# Designing a minibinder for a Fur family peroxide stress regulator

The target was a Fur family transcriptional regulator, the peroxide stress response regulator from Bacillota.

Target sequence: MTKTRYSKQRELIYENLKARCDHPTAEIIYTELKKDNPSLSLGTVYRNLNFLADAKMIRKLDVGQTIVHFDADLSAHHHFICNECQQVYDIFYNDEIISNDAQRQTDHRIEKTDLVFSGTCKNCLKN

Starting binder sequence: SNREKEALMEILNMIEEDIKEGEEEDLKELFSDIKLVIDLFVRFTGKPDPKLEKAAQNFEDILKKVLSGKASRDELLKKVKNVQKVLKDIYN

Predicted complex (target, then binder):
């Protein structure tokens, strides 16, 4: 019974994250799902997000911030963090030139490049 | 914050329930769960706590023994309760 509840809650969390592209925090997911799932706890949300990230079904966006954001989009793309509002945005930058240059500088085989940019987002620039 | 403390305690309570009721395969996941508690604690408070990290290490050591048949689930329960106690003491 406990395992069945956890599987259902994990599915709810995963489906919520898949349906969006705003890179939510655990608390945002929790607040949205709690409305229709009163037994859901924030601890449960953290635990399931951690499980999903460990299983490589989602990405944990630990981009130098205290609060971790999550992304179900596993495609190769990069991120921008606003230093003012802390919102995380996608950057669809083609890193081929940079990655090839780095590959020439090492005997390691580079298999993935994750770029994180930071600054002031367009919304905060309007203020 | 109170919500952050509650989340840590909720994870520890779920670990406790898994020790009591879980299958042996579920116990393997508890390594990741206890590491999550420590990671979240550092993120919420900004720094590690040596007593909490020691309590978590003691939990991991006993978990290894339980999975190899060299310790009991009751011994593991004592360790998670100690992690809970240390966490409560930190927040008081």
């Amino acid at each position: 019974m406990t395992k069945t509840r956890y599987s259902k809650q994990r599915e709810l969390i995963y489906e919520n994250l898949k349906a969006r592209c705003d890179h939510p925090t655990a608390e945002i997911i929790y607040t949205e799902l709690k409305k229709d799932n009163p037994s859901l706890s924030l601890g449960t949300v953290y635990r399931n997000l951690n499980f999903l990230a460990d299983a490589k079904m989602i990405r944990k966006l630990d981009v130098g911030q205290t609060i971790v954001h999550f992304d179900a989009d596993l495609s190769a793309h990069h991120h921008f963090i606003c230093n003012e509002c802390q919102q995380v945005y996608d950057i669809f930058y083609n890193d081929e030139i940079i990655s090839n240059d780095a590959q020439r500088q090492t005997d390691h085989r580079i298999e993935k490049t994750d770029l994180v940019f930071s600054g002031t987002c367009k919304n905060c620039l309007k203020n | 914050s109170n919500r952050e403390k509650e989340a840590l305690m909720e994870i520890l309570n779920m670990i406790e329930e898994d020790i009591k009721e879980g299958e042996e395969e579920d116990l393997k996941e508890l390594f990741s769960d206890i590491k999550l508690v420590i990671d979240l604690f550092v993120r919420f408070t900004g720094k590690p706590d040596p007593k909490l990290e020691k309590a978590a290490q003691n939990f991991e050591d006993i978990l290894k023994k339980v999975l190899s048949g060299k310790a009991s689930r009751d011994e593991l329960l004592k360790k998670v309760k100690n992690v809970q106690k240390v966490l409560k003491d930190i927040y008081n």

All structures and binding effects here were predicted from computer models, and none was measured.

## Binder helices 1 and 2

The first design swapped D to T at position 33 and L to P at position 40, and predicted binding fell sharply. In the baseline (the best design so far), D33 formed a salt bridge with target R47, and L40 packed against target Y46. The variant could not be placed reliably on the target. Threonine lacks the charge and proline disrupts helices, so either swap could have been responsible.

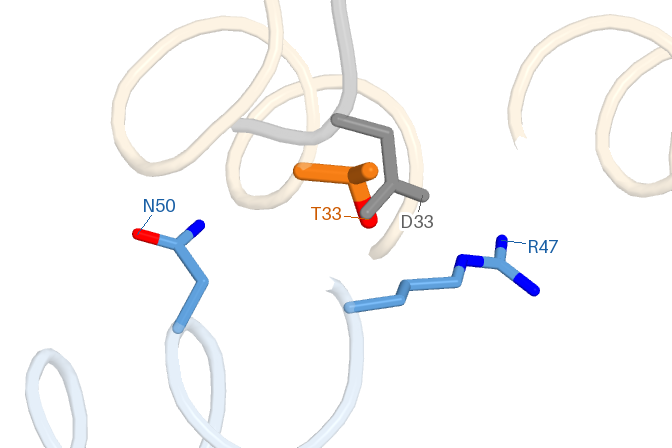
D to T at position 33, overlaid on the earlier pose near R47 and N50, with the old side chain gray, the new one orange and target residues blue. Throughout, dashed lines are the polar contacts of just the one model drawn; the text goes by what most predictions agree on, which may be fewer bonds.

With E to Q swapped in at position 10, the binder ended up far weaker in the prediction. E10, on helix 1, had rested against target S41 and hydrogen bonded to the backbone of target G43. Glutamine is nearly the same shape, yet no dependable pose emerged, which suggested that the negative charge mattered.

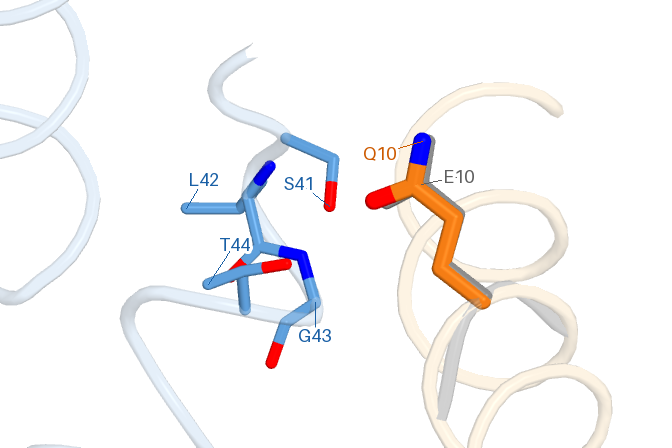
E to Q at position 10, overlaid on the earlier pose beside target S41 through T44.

Given E to I at position 10, the modelled complex was much less stable. An isoleucine side chain cannot make the hydrogen bond to target G43, and the binder's placement again became uncertain.

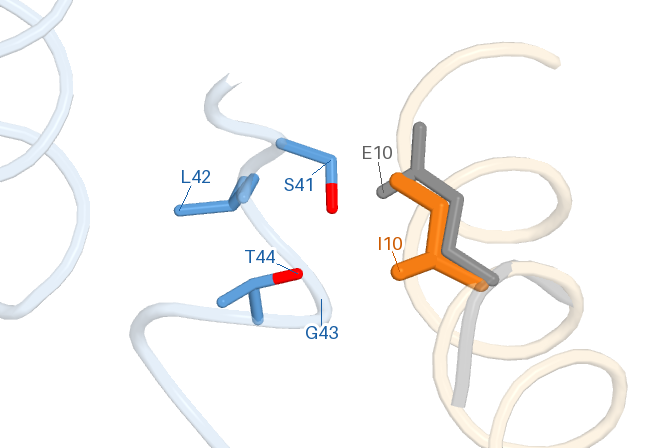
E to I at position 10, overlaid on the earlier pose beside target S41 through T44.

Under R to M at position 3, the predicted interface became stronger. R3 had formed a salt bridge with target E27 and packed against target L42, and M3 kept only the packing. A flexible, nonpolar side chain probably suited that leucine well enough to outweigh the lost ion pair. This became the baseline.

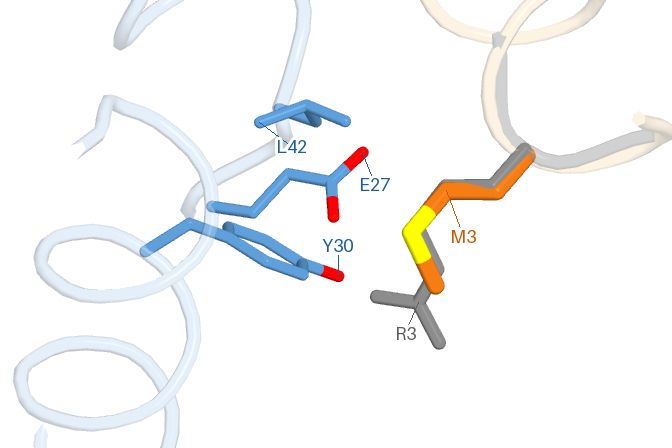
R to M at position 3, with target E27, Y30 and L42.

The model suggested that D to N at position 26, L to M at position 36 and L to E at position 40 left affinity far lower. D26 had paired with target K3, L36 had lain against target Y46 and N50, and L40 against Y46. No trustworthy pose remained. A charge facing the tyrosine ring was a plausible culprit, but the swaps were not separated.

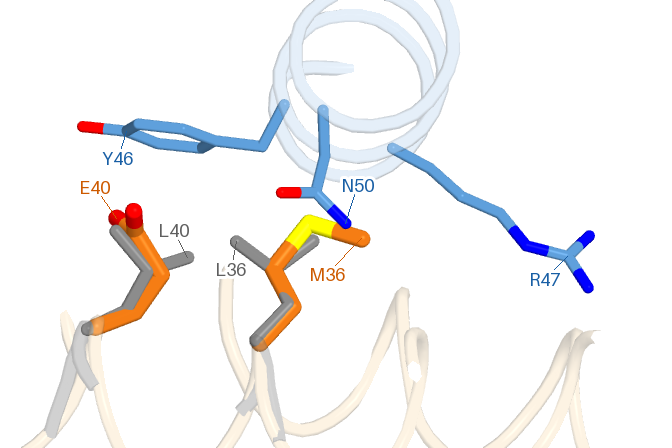
L to M at position 36 and L to E at position 40, overlaid on the earlier pose near target Y46, R47 and N50.

Predicted binding after I to L at position 11, L to M at position 36 and F to Y at position 44 was greatly reduced. I11 had sat against target G43, while L36 and F44 both touched target Y46. Although each swap was conservative, the model could not settle on a pose, hinting that this surface depended on exact shape.

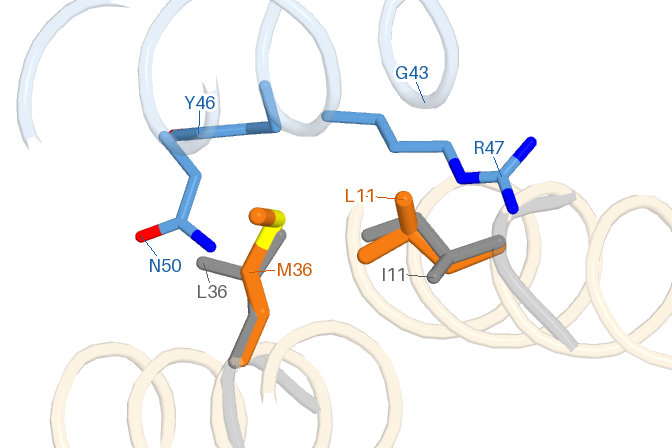
I to L at position 11 and L to M at position 36, overlaid on the earlier pose near target G43, Y46, R47 and N50.

Swapping E to Y at position 10 gave a much weaker binder in the model. A bulky ring replaced the glutamate beside target S41 and G43, and the pose was unreliable. Like glutamine and isoleucine, tyrosine lacks a carboxylate, which is an excellent acceptor for a backbone NH.

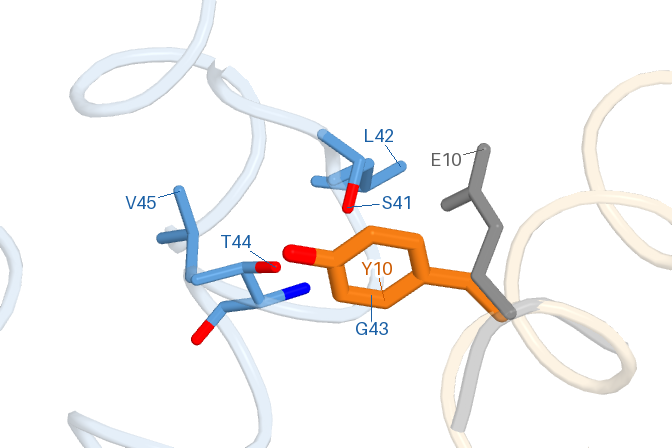
E to Y at position 10, overlaid on the earlier pose beside target S41 through V45.

## The target's F51, E27 and V68 patches

Once the binder acquired D to E at position 26, E to Q at position 29 and L to F at position 52, the complex was predicted to be more stable. E26 did not hold the salt bridge D26 had made with target K3, Q29 packed against target F51 as E29 had, and position 52 stayed off the interface. A neutral amide may suit the F51 ring better than a charge, but the contacts did not explain the gain. All three swaps joined the baseline.

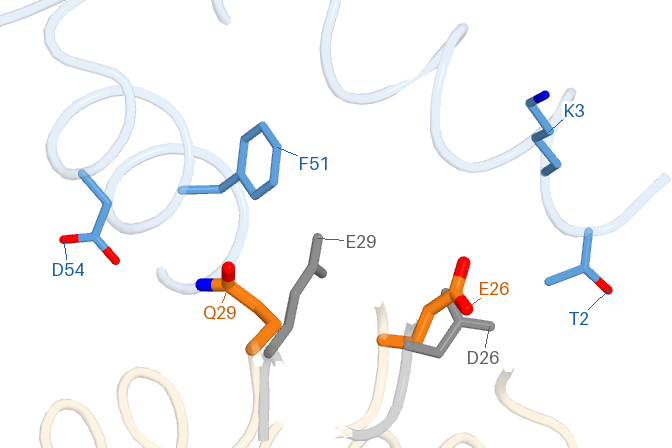
D to E at position 26 and E to Q at position 29, with target T2, K3, F51 and D54.

Under E to R at position 4 and R to E at position 43, the modelled interface grew stronger. E4 had sat close to the like-charged target E27, whereas R4 formed a salt bridge with it, and binder M3 now touched E27 too. R43 had paired with target D62, hydrogen bonded to the backbone of target Q65 and leaned on target V68. E43 instead packed against target I67 and V68 and hydrogen bonded to the V68 backbone. Turning repulsion into attraction was a likely benefit, though neither swap was tried alone. Both were carried forward.

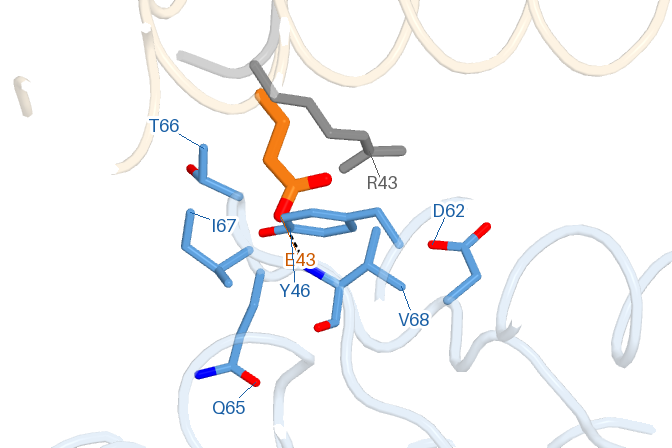
R to E at position 43, with target Y46, D62 and Q65 through V68.

## The N50 face and the surrounding scaffold

The model put affinity lower after M to E at position 14 and S to D at position 32. M14 had covered target G43, T44 and R47. E14 gained a hydrogen bond to T44 and a salt bridge with R47, but lost the G43 contact. S32 had hydrogen bonded to target N50 and D54, while D32 lost those bonds and put a negative charge beside D54. The new polar contacts apparently could not cover these costs, and the baseline stayed.

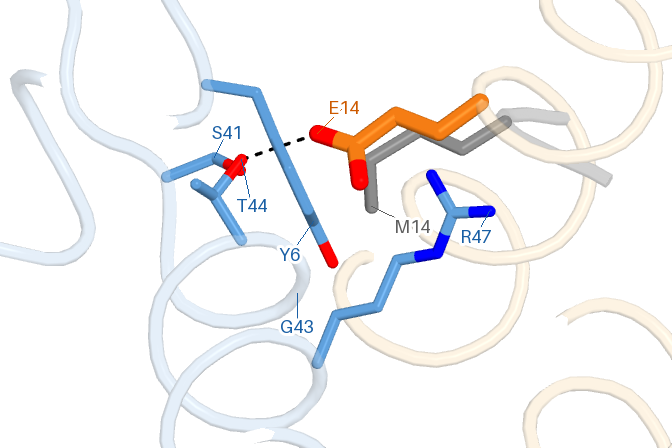
M to E at position 14, with target G43, T44 and R47.

Computed binding after L to I at position 36 dropped steeply. Leucine had reached both target Y46 and N50. Isoleucine touched only N50, and binder S32 lost its hydrogen bond to that residue. The side chains are equal in size, so branching closer to the backbone probably spoiled the fit.

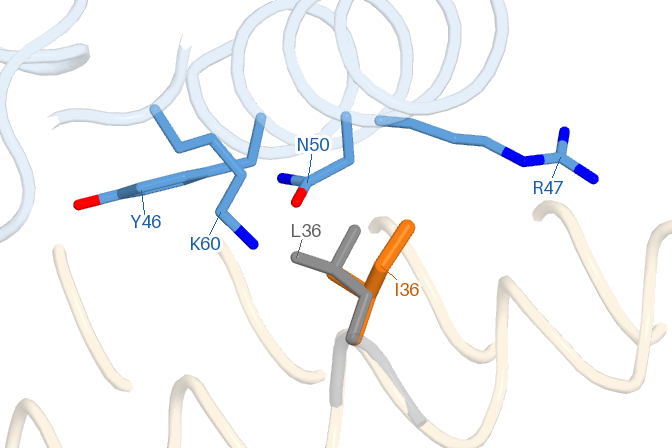
L to I at position 36, with target Y46, R47, N50 and K60.

With F to K at position 31 and S to T at position 72, the binder was predicted to bind much like the baseline. Neither position held a steady contact with the target before or after, and the swaps were not kept.

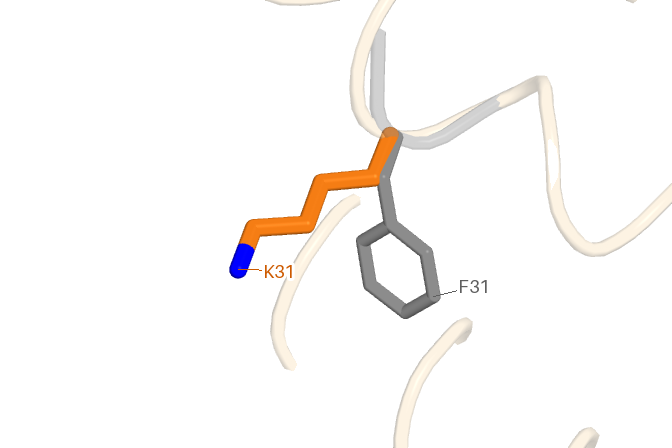
F to K at position 31, with no target residue near enough to draw.

With I to V at position 19 and V to A at position 83, the modelled complex was about as stable as before. Both side chains lay off the interface. A salt bridge appeared between binder E26 and target K3 without an evident benefit, and the baseline stood.

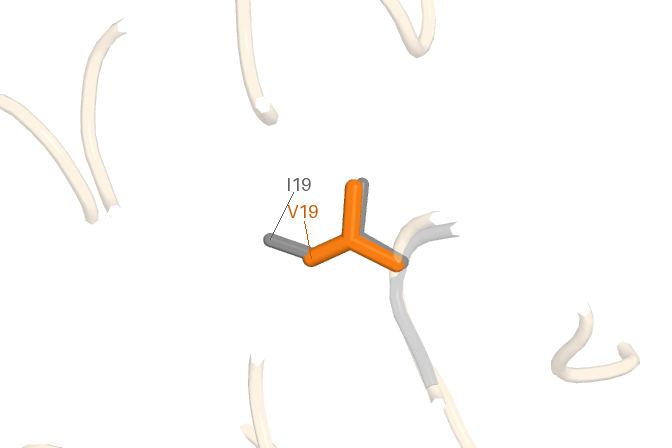
I to V at position 19, with no target residue within drawing range.

Under K to R at position 5, D to N at position 49 and S to A at position 68, the predicted interface became neither stronger nor weaker. None of these binder positions engaged the target, although M3 slipped away from target E27. The swaps were left behind.

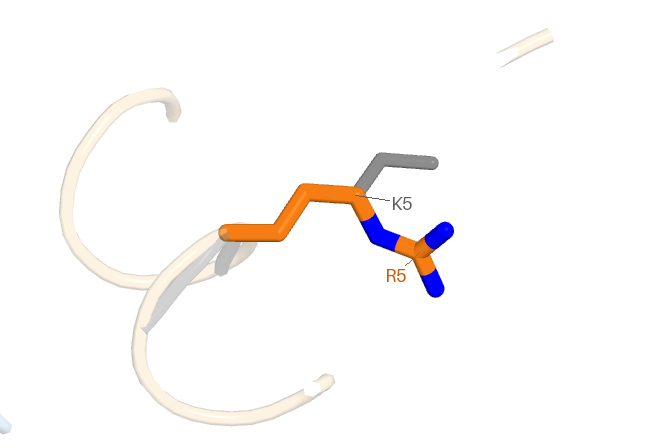
K to R at position 5, with no target residue close enough to show.

The model suggested that E to D at position 23 left affinity roughly where it was. This loop position had made no lasting contact, and D23 gained a salt bridge with target K3 while binder M3 lost its touch on target E27. An ion pair at the rim seemed to be worth little, and the swap was not adopted.

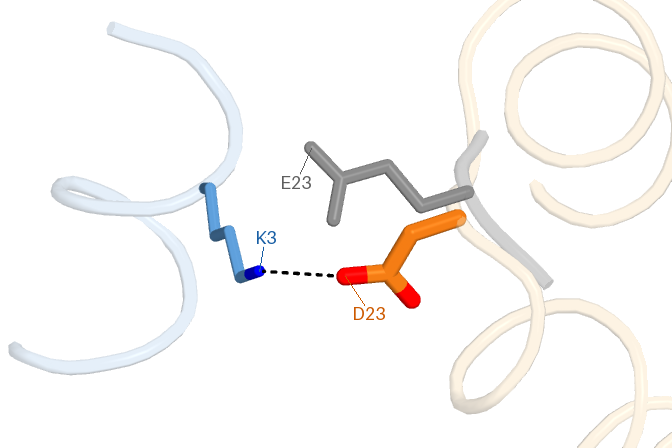
E to D at position 23, with target K3.

Predicted binding after E to D at position 17, F to Y at position 41 and S to A at position 68 was essentially unchanged. Old and new side chains alike had no consistent target contact, and the baseline remained.

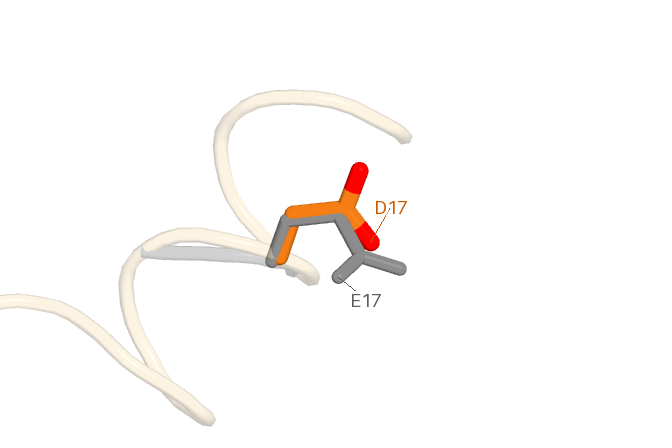
E to D at position 17, with no target residue nearby to draw.

## Around target Y46, G43 and V68

Swapping L to R at position 36 and L to Y at position 40 produced a far weaker predicted binder. R36 kept the contact with target N50 and paired with target D54, but left Y46 and came near the positive target K60. Y40 still touched Y46 and added packing and a hydrogen bond with N50, while binder Q29 lost target F51. Extra polar contacts seemed a poor substitute for the snug leucines.

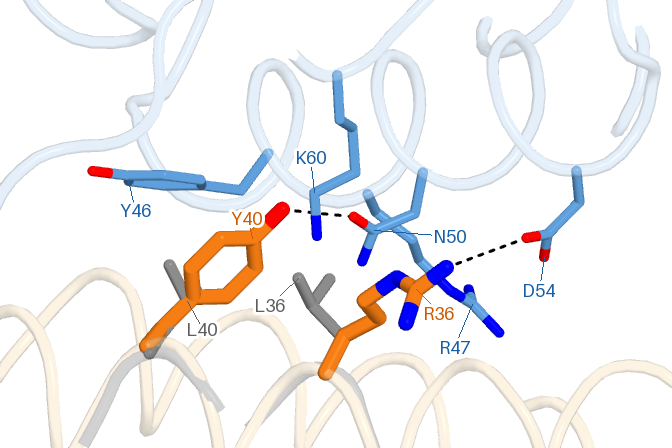
L to R at position 36 and L to Y at position 40, with target Y46, R47, N50, D54 and K60.

After the binder took on E to N at position 10, M to V at position 14 and D to E at position 33, the computed complex was far less stable. The original residues had supplied the hydrogen bond to target G43, packing over target G43, T44 and R47, and a salt bridge with R47. No convincing pose was found. Losing E10 might have been enough, judging by the earlier single swaps.

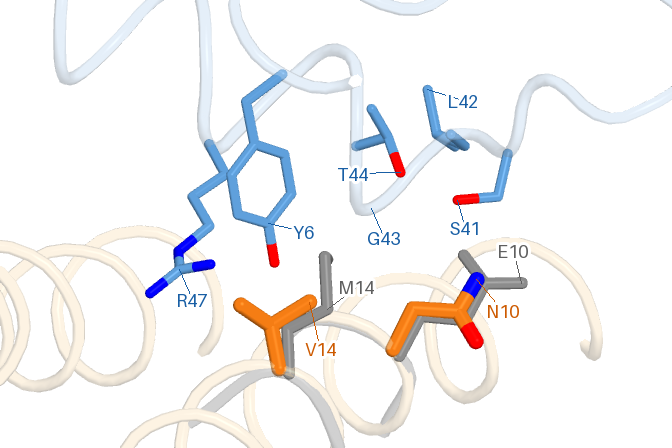
E to N at position 10 and M to V at position 14, overlaid on the earlier pose near target G43, T44 and R47.

Under E to Q at position 43, the modelled interface stayed about as strong. Q43 still packed against target V68 but lost target I67 and the backbone hydrogen bond, while binder E26 paired with target K3. The negative charge at position 43 therefore looked dispensable, though the baseline was retained.

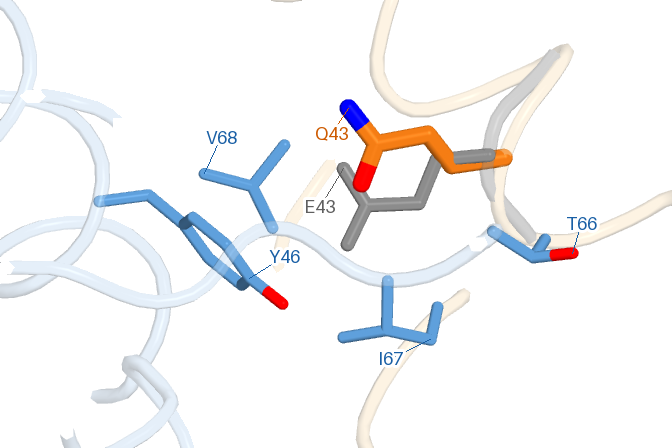
E to Q at position 43, with target Y46, T66, I67 and V68.

## What this target wants

The best design was the one that added R4 and E43 to the earlier M3, E26, Q29 and F52. It had a confidently modelled interface and was predicted to bind far better than the starting binder.

Final sequence: SNMRKEALMEILNMIEEDIKEGEEEELKQLFSDIKLVIDLFVEFTGKPDPKFEKAAQNFEDILKKVLSGKASRDELLKKVKNVQKVLKDIYN

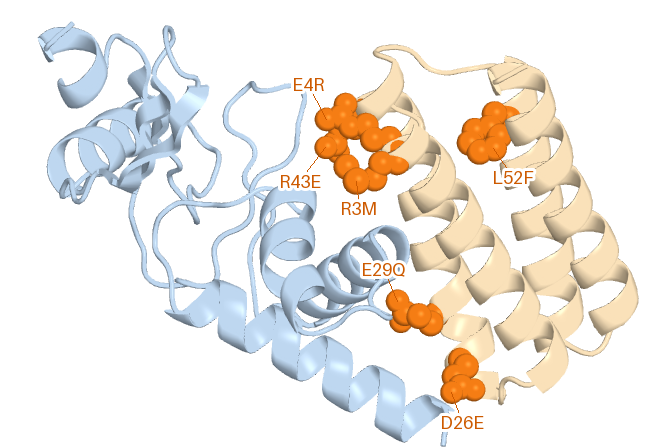
The final complex, with the target pale blue, the binder pale orange and side chains that differ from the start as orange spheres.

The predictions favored glutamate at binder position 10, bonded to the target's G43 backbone, and leucine at 36, against target Y46 and N50. Single swaps supported both. Evidence from combined swaps also favored keeping nonpolar L40 and F44 on target Y46, I11 and M14 over target G43, a small hydrogen-bonding S32 beside target N50 and D54, and acidic D33 at target R47. Binder D18 also paired with R47 but was never varied.

At the edges, the predictions favored methionine at 3 against target L42 and, less certainly, a positive residue at 4 facing target E27 and a neutral one at 29 on target F51. Position 43 accepted either glutamate or glutamine against target V68. They argued against removing the carboxylate at 10, reshaping the leucines on Y46 or placing acids beside target E27 and D54, and showed little reward for salt bridges to target K3.